Side-chain replacements in a minibinder against a Sphingobium DUF3168 protein

The target was a DUF3168 domain-containing protein from Sphingobium, and the sequence used may represent only one domain of it.

Target sequence: MTVVTRPHAQARRWHCRRAPTLPIRPATPRAQRRDCQGQLIAALEAMLAPARVQDAQMSPWCSATFVGTRHAITLGLAGKDAVEEARRLTTGLSEAEFALRGHIVVDLTIDDISGAPALGKALIRLAVLTIEEW

Starting sequence of the 94-residue helical minibinder: SEELRRRAARAFRRFERAYDRLSATERAALDLLLRRIAEKNGGRPFGTFLEMSDEDFWIALFNGENNAEFLAYVKANPDLSEEEYEAVLEELDQ

The site on the target combined strand residues, including W61, I104 to T109, L129 and I131, with the helical residues L93 to E95 and the loop residues S63 to F66, E97, E133 and W134. It offered both hydrophobic surface and acidic side chains. Each step below tested a replacement in the running best, initially the starting design. All structures and binding effects were computed, not measured, and may be mistaken.

The first step was N67L, in a binder loop where the asparagine's backbone formed a hydrogen bond with that of target A64. Predicted binding by the N67L variant trailed that of the running best. No reliable pose emerged. Leucine retains the same backbone groups, so the asparagine side chain may have helped to shape the loop that presented them.

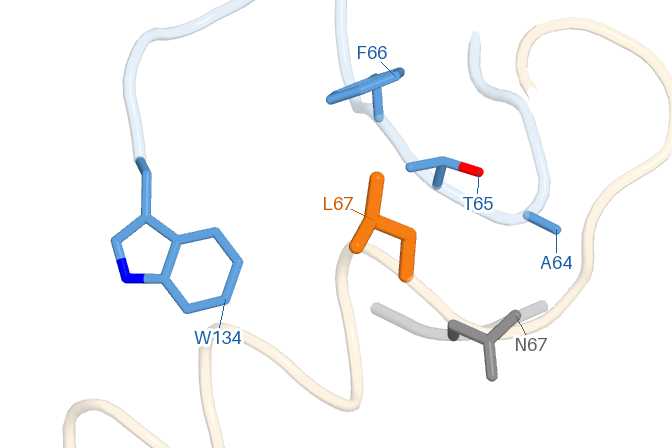
N67L laid onto the earlier pose near target A64, T65, F66 and W134, with the old side chain gray, the new one orange and target residues blue. Only one of the repeated predictions is pictured each time, with dashes for its possible hydrogen bonds; the text counts only contacts that most of the models share.

Y73A removed an aromatic ring from the binder's fourth helix, where the tyrosine had no steady contact with the target. The calculations suggested that Y73A left affinity much lower. The variant could not be placed with confidence. The contacts did not explain this, although a role for the tyrosine in the binder's own fold was possible.

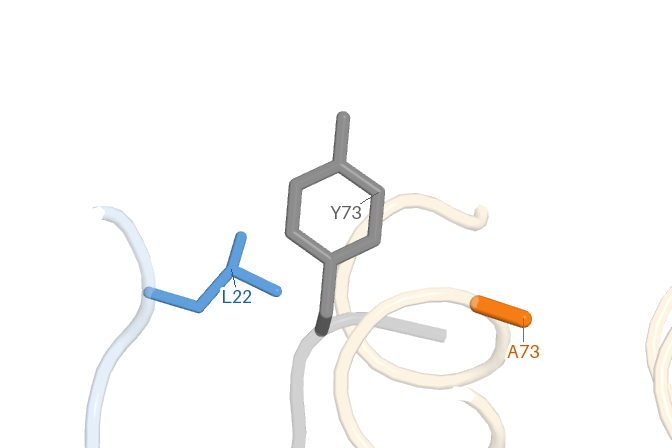
Y73A laid onto the earlier pose, with target L22.

In the same helix, L71K replaced a leucine that packed against target W134. The replacement was predicted to hurt binding severely, and the model settled on no dependable arrangement. A charged amine was probably a poor substitute for a hydrocarbon surface beside the tryptophan ring.

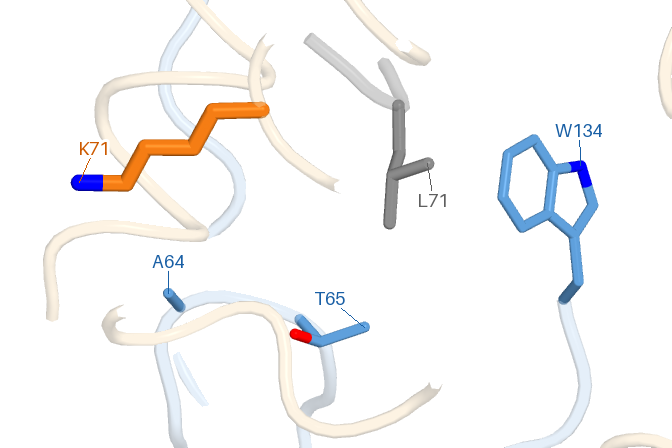
L71K laid onto the earlier pose, with target A64, T65 and W134.

A68K, also in the fourth helix, altered an alanine that rested against target R25. The variant was expected to bind the target worse, and its placement was uncertain. Lysine may have been too long here, or repelled by the arginine's like charge.

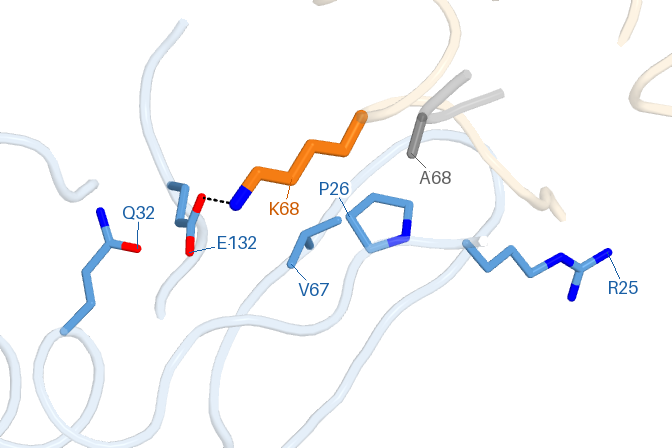
A68K with target R25, P26, Q32, V67 and E132.

Y73F returned to the binder tyrosine that lacked steady target contacts, removing only its hydroxyl. The variant's affinity was estimated to be far below that of the running best, again without a trustworthy pose. Since keeping the ring did not rescue the position, the hydroxyl may have mattered, though no interface contact showed how.

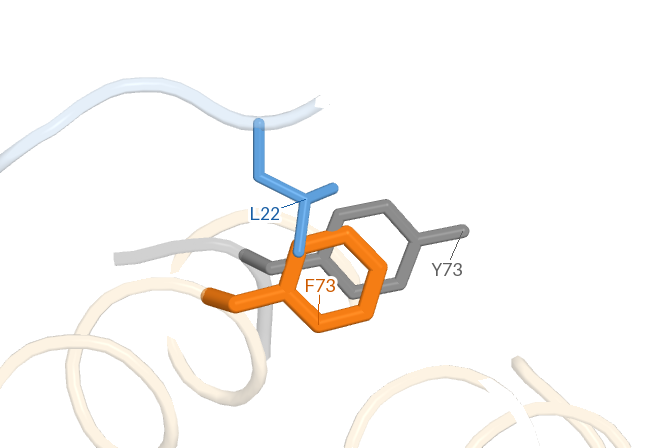
Y73F laid onto the earlier pose, with target L22.

R7E reversed a charge in the binder's first helix, where the arginine formed a salt bridge with target D107 and lay against T109. Modelled binding by the R7E variant fell far short of the running best. No convincing complex formed, plausibly because an attraction to D107 had become a repulsion.

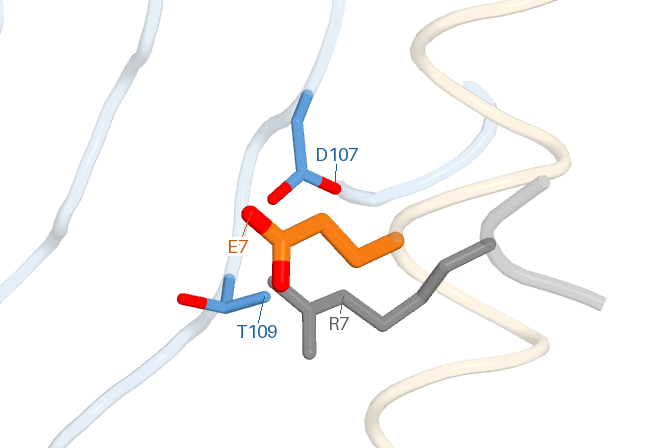
R7E laid onto the earlier pose, with target D107 and T109.

R7D put a shorter acid in place of the same partner of target D107 and T109. In the model, R7D left affinity much lower, and the pose was unresolved. The similar results for both acids suggested that shortening the side chain could not make up for the missing positive charge.

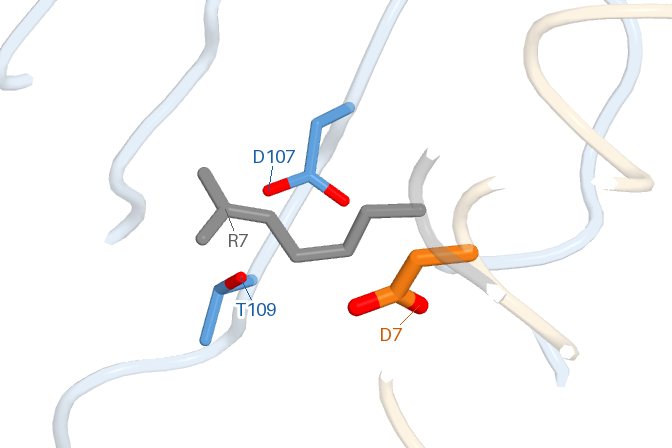
R7D with target D107 and T109.

Further along the first helix, R17Y replaced an arginine that formed a salt bridge with target E97. The prediction was that R17Y hurt binding badly. The variant had no well-defined position on the target. Tyrosine can donate a hydrogen bond but carries no positive charge, so loss of the ion pair was the likely cause.

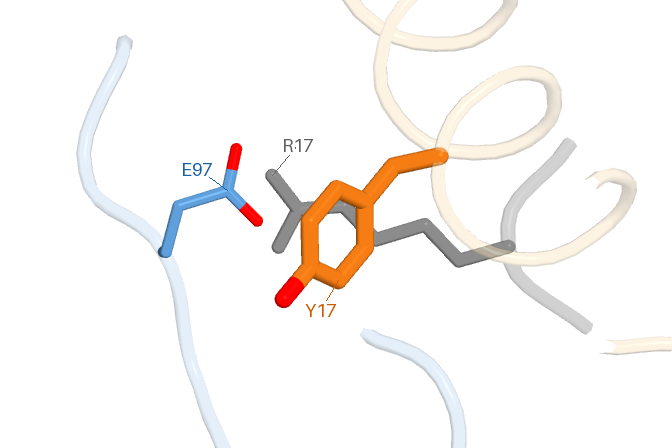
R17Y laid onto the earlier pose, with target E97.

R14M changed a first-helix arginine that packed on target V106 and donated hydrogen bonds to the backbone of S94, A96 and V106. The variant was predicted to bind far worse, and it yielded no reliable pose. Methionine is long and flexible, but its side chain has no donors, which presumably left those backbone carbonyls without a partner.

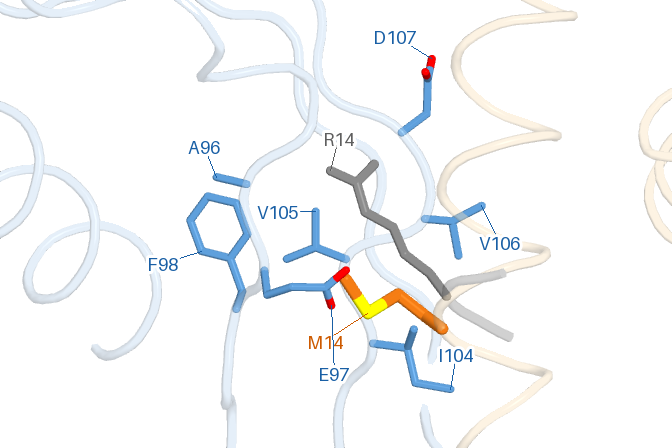
R14M laid onto the earlier pose, with target A96, E97, F98 and I104 to D107.

I37V shortened an isoleucine in the binder's second helix that only grazed target T65. The variant's affinity was estimated to be higher than that of the running best. The pose shifted, with V37 packing against target A64 and binder L34 against T65, while binder A60 lost its backbone hydrogen bond to T65. The smaller hydrophobic side chain may have let the helix settle more closely against this target loop. I37V was carried forward, and none of the earlier replacements had been kept.

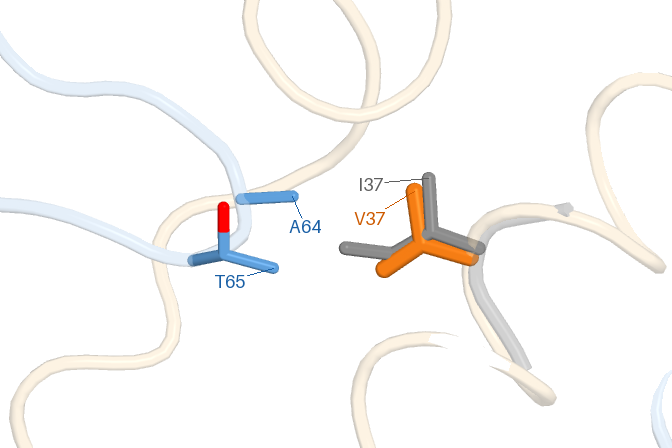
I37V with target A64 and T65, the old binder laid onto the new pose.

R14E placed an acid at the binder position that had bonded to the backbone of target S94, A96 and V106. Computed binding by the R14E variant trailed that of the running best. The binder adopted a different pose, in which E14 had no lasting contact with the target. A carboxylate cannot donate hydrogen bonds to carbonyls, so the arginine's anchoring role was probably lost, as with methionine.

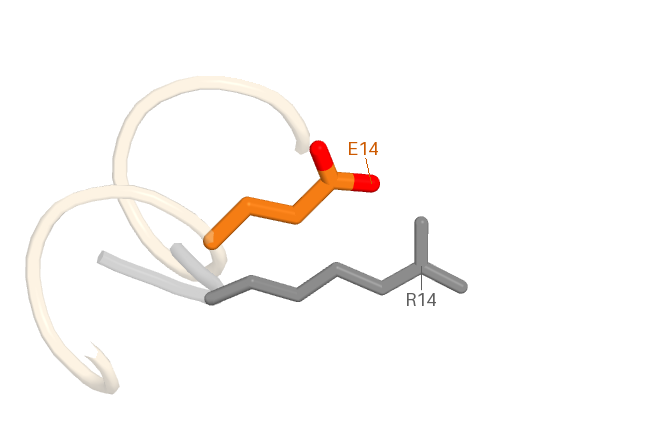
R14E, the old binder laid onto the new pose, with no target residue close enough to draw.

N63A trimmed an asparagine in the loop after the binder's third helix, where it lightly brushed target A64. According to the model, N63A left affinity higher. In a shifted pose, A63 formed a backbone-to-backbone hydrogen bond with target A64, and binder A60 regained its bond to T65, although binder R14 lost its bond to V106. Because the new bonds used the main chain, the small side chain probably helped by letting the backbones approach. N63A joined I37V in the running best.

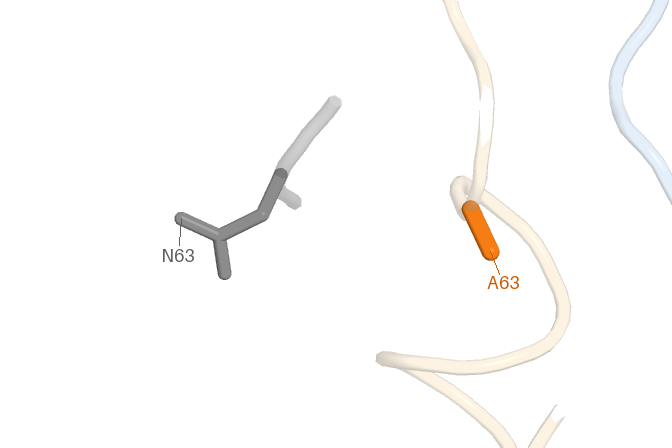
N63A, the old binder laid onto the new pose, with no target residue near enough to show.

R7L substituted a hydrophobic residue for the binder arginine that paired with target D107 and packed on T109. It was predicted to hurt binding greatly, and no secure pose was found. Leucine adds no negative charge, so repulsion alone could not account for the losses at this position. The salt bridge itself appeared to matter.

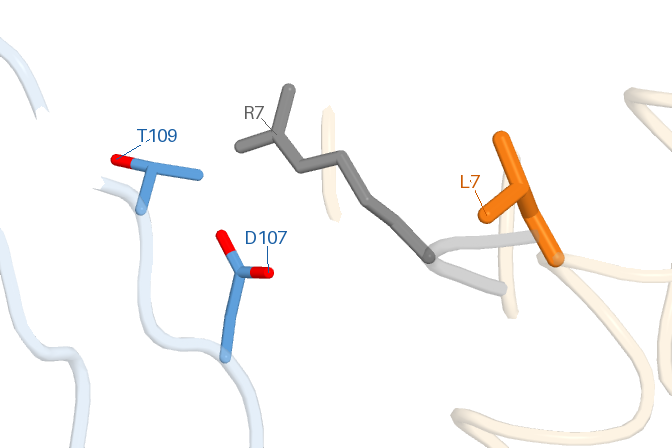
R7L laid onto the earlier pose, with target D107 and T109.

R7N offered target D107 and T109 a neutral amide in place of that arginine. The variant was expected to bind far worse and could not be confidently positioned. Asparagine can form hydrogen bonds, but it lacks arginine's reach and charge, as did the other residues tried here.

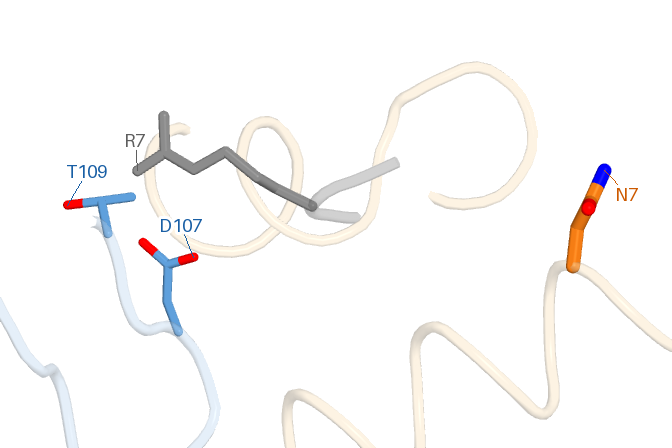
R7N laid onto the earlier pose, with target D107 and T109.

R14K conserved the charge of the binder arginine that now bonded to the backbone of target S94 and A96 and packed on V106. The variant's affinity was estimated to be much lower than that of the running best, with no dependable pose. Charge alone was apparently insufficient. Together with the methionine and glutamate results, this pointed to the broad guanidinium group, which can bridge several carbonyls at once.

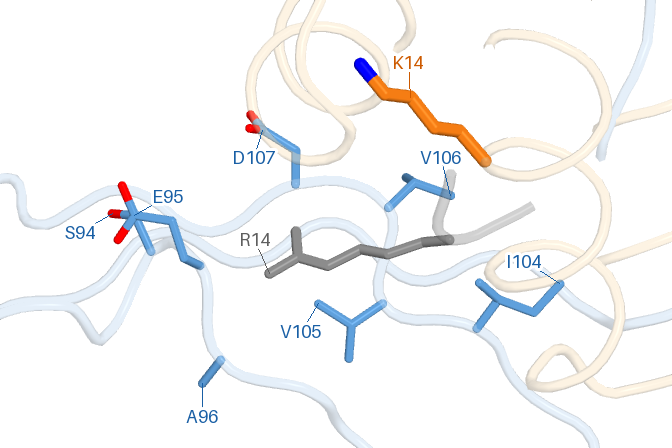
R14K laid onto the earlier pose, with target S94 to A96 and I104 to D107.

E91F introduced an aromatic ring in the binder's fifth helix, where the glutamate made only glancing contact with target W14. Predicted binding by the E91F variant lagged far behind the running best, and its placement was doubtful. So faint a contact did not explain the loss, though removing a charge and adding bulk may have disturbed the binder.

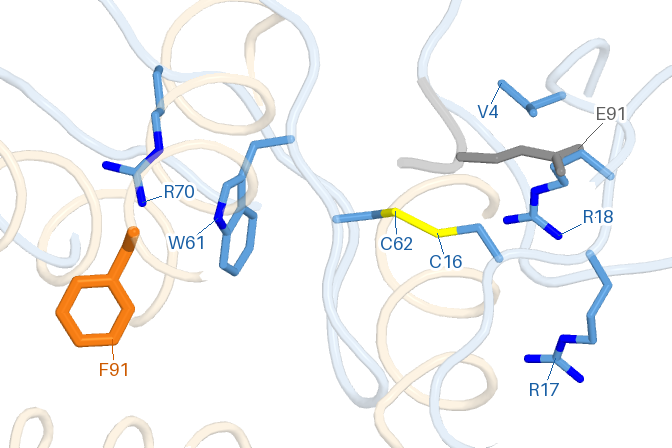
E91F laid onto the earlier pose, with target V4, C16 to R18, W61, C62 and R70.

A11L enlarged a first-helix alanine that just reached target V106. The calculations indicated that A11L left affinity much lower. No convincing pose remained. Lying between binder R7 and R14 on the same helical face, the leucine may have held both arginines away from their partners.

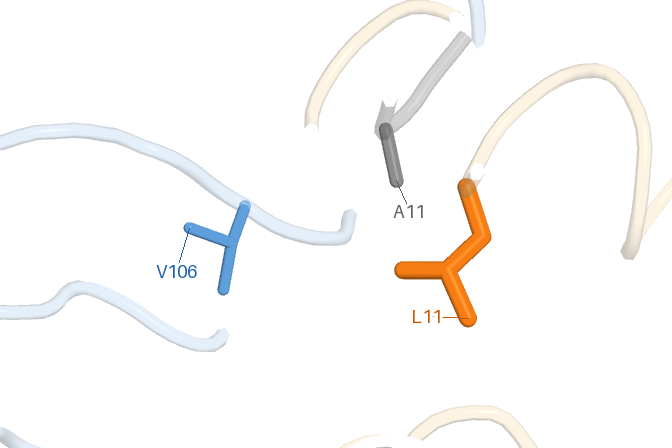
A11L with target V106.

A63K lengthened the binder loop residue whose backbone bonded to target A64. The replacement was predicted to hurt binding. The pose shifted and that bond disappeared, leaving K63 in marginal contact with target S63 and A64, while binder V37 no longer packed on T65. Alanine had thus outperformed both larger residues, consistent with a need for close backbone approach, and it was retained.

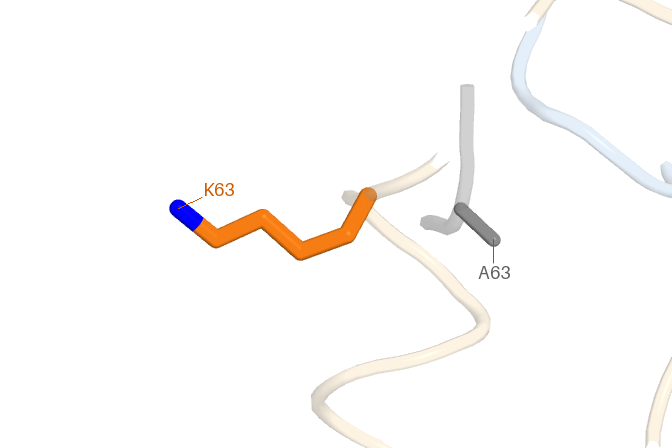
A63K, with no target residue close enough to draw.

F62H replaced a phenylalanine in the binder's third helix that packed against target W61 and L129. The variant was predicted to bind the target better. H62 itself only skimmed target W61, S63, R70 and L129, but the pose shifted so that binder E65 packed on W61 and binder N66 formed a backbone-to-backbone hydrogen bond with target C62. The smaller, more polar ring may have made room for the following binder loop to engage the target strand. F62H was kept.

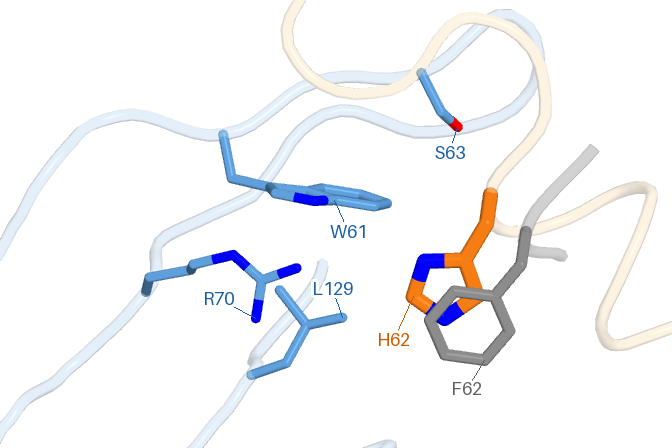
F62H with target W61, S63, R70 and L129.

The best design overall was I37V+F62H+N63A. Its predicted binding was far better than that of the starting design, and its interface was modelled with confidence.

Final sequence: SEELRRRAARAFRRFERAYDRLSATERAALDLLLRRVAEKNGGRPFGTFLEMSDEDFWIALHAGENNAEFLAYVKANPDLSEEEYEAVLEELDQ

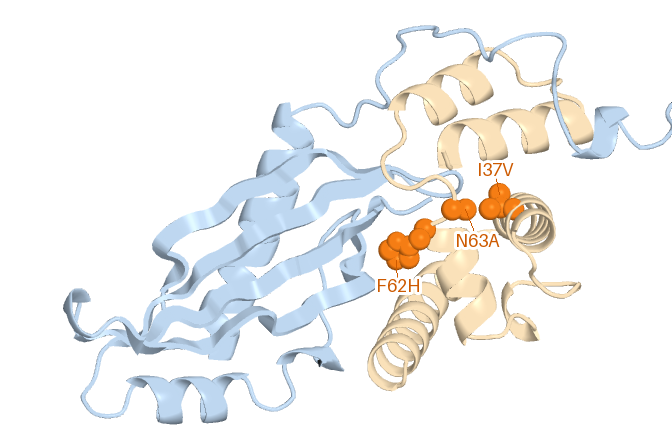
The whole final complex, with the target pale blue, the binder pale orange and side chains that differ from the start as orange spheres.

For this target, the predictions favored arginine at binder positions 7 and 17, opposite target D107 and E97, and at position 14, against the backbone of S94 and A96. A small residue suited position 11, beside target V106. Hydrophobic binder residues covered the nonpolar surface, with F15 on target F66, I104 and I131, L61 on F66 and V106, and L22, L30 and L33 on W134, although these were never varied. Neither were binder R21 and E65, which formed salt bridges with target E133 and R70.

Along target W61 to T65, the predictions favored slightly smaller side chains than the starting ones, namely V37, H62 and A63, with hydrogen bonding supplied largely by the main chain. They argued against replacing the anchoring arginines, even with lysine at position 14, against leucine at positions 11 and 67, and against lysine at positions 63, 68 and 71. Binder Y73 and E91 were also best left alone, since having little contact with the target did not make a residue safe to replace.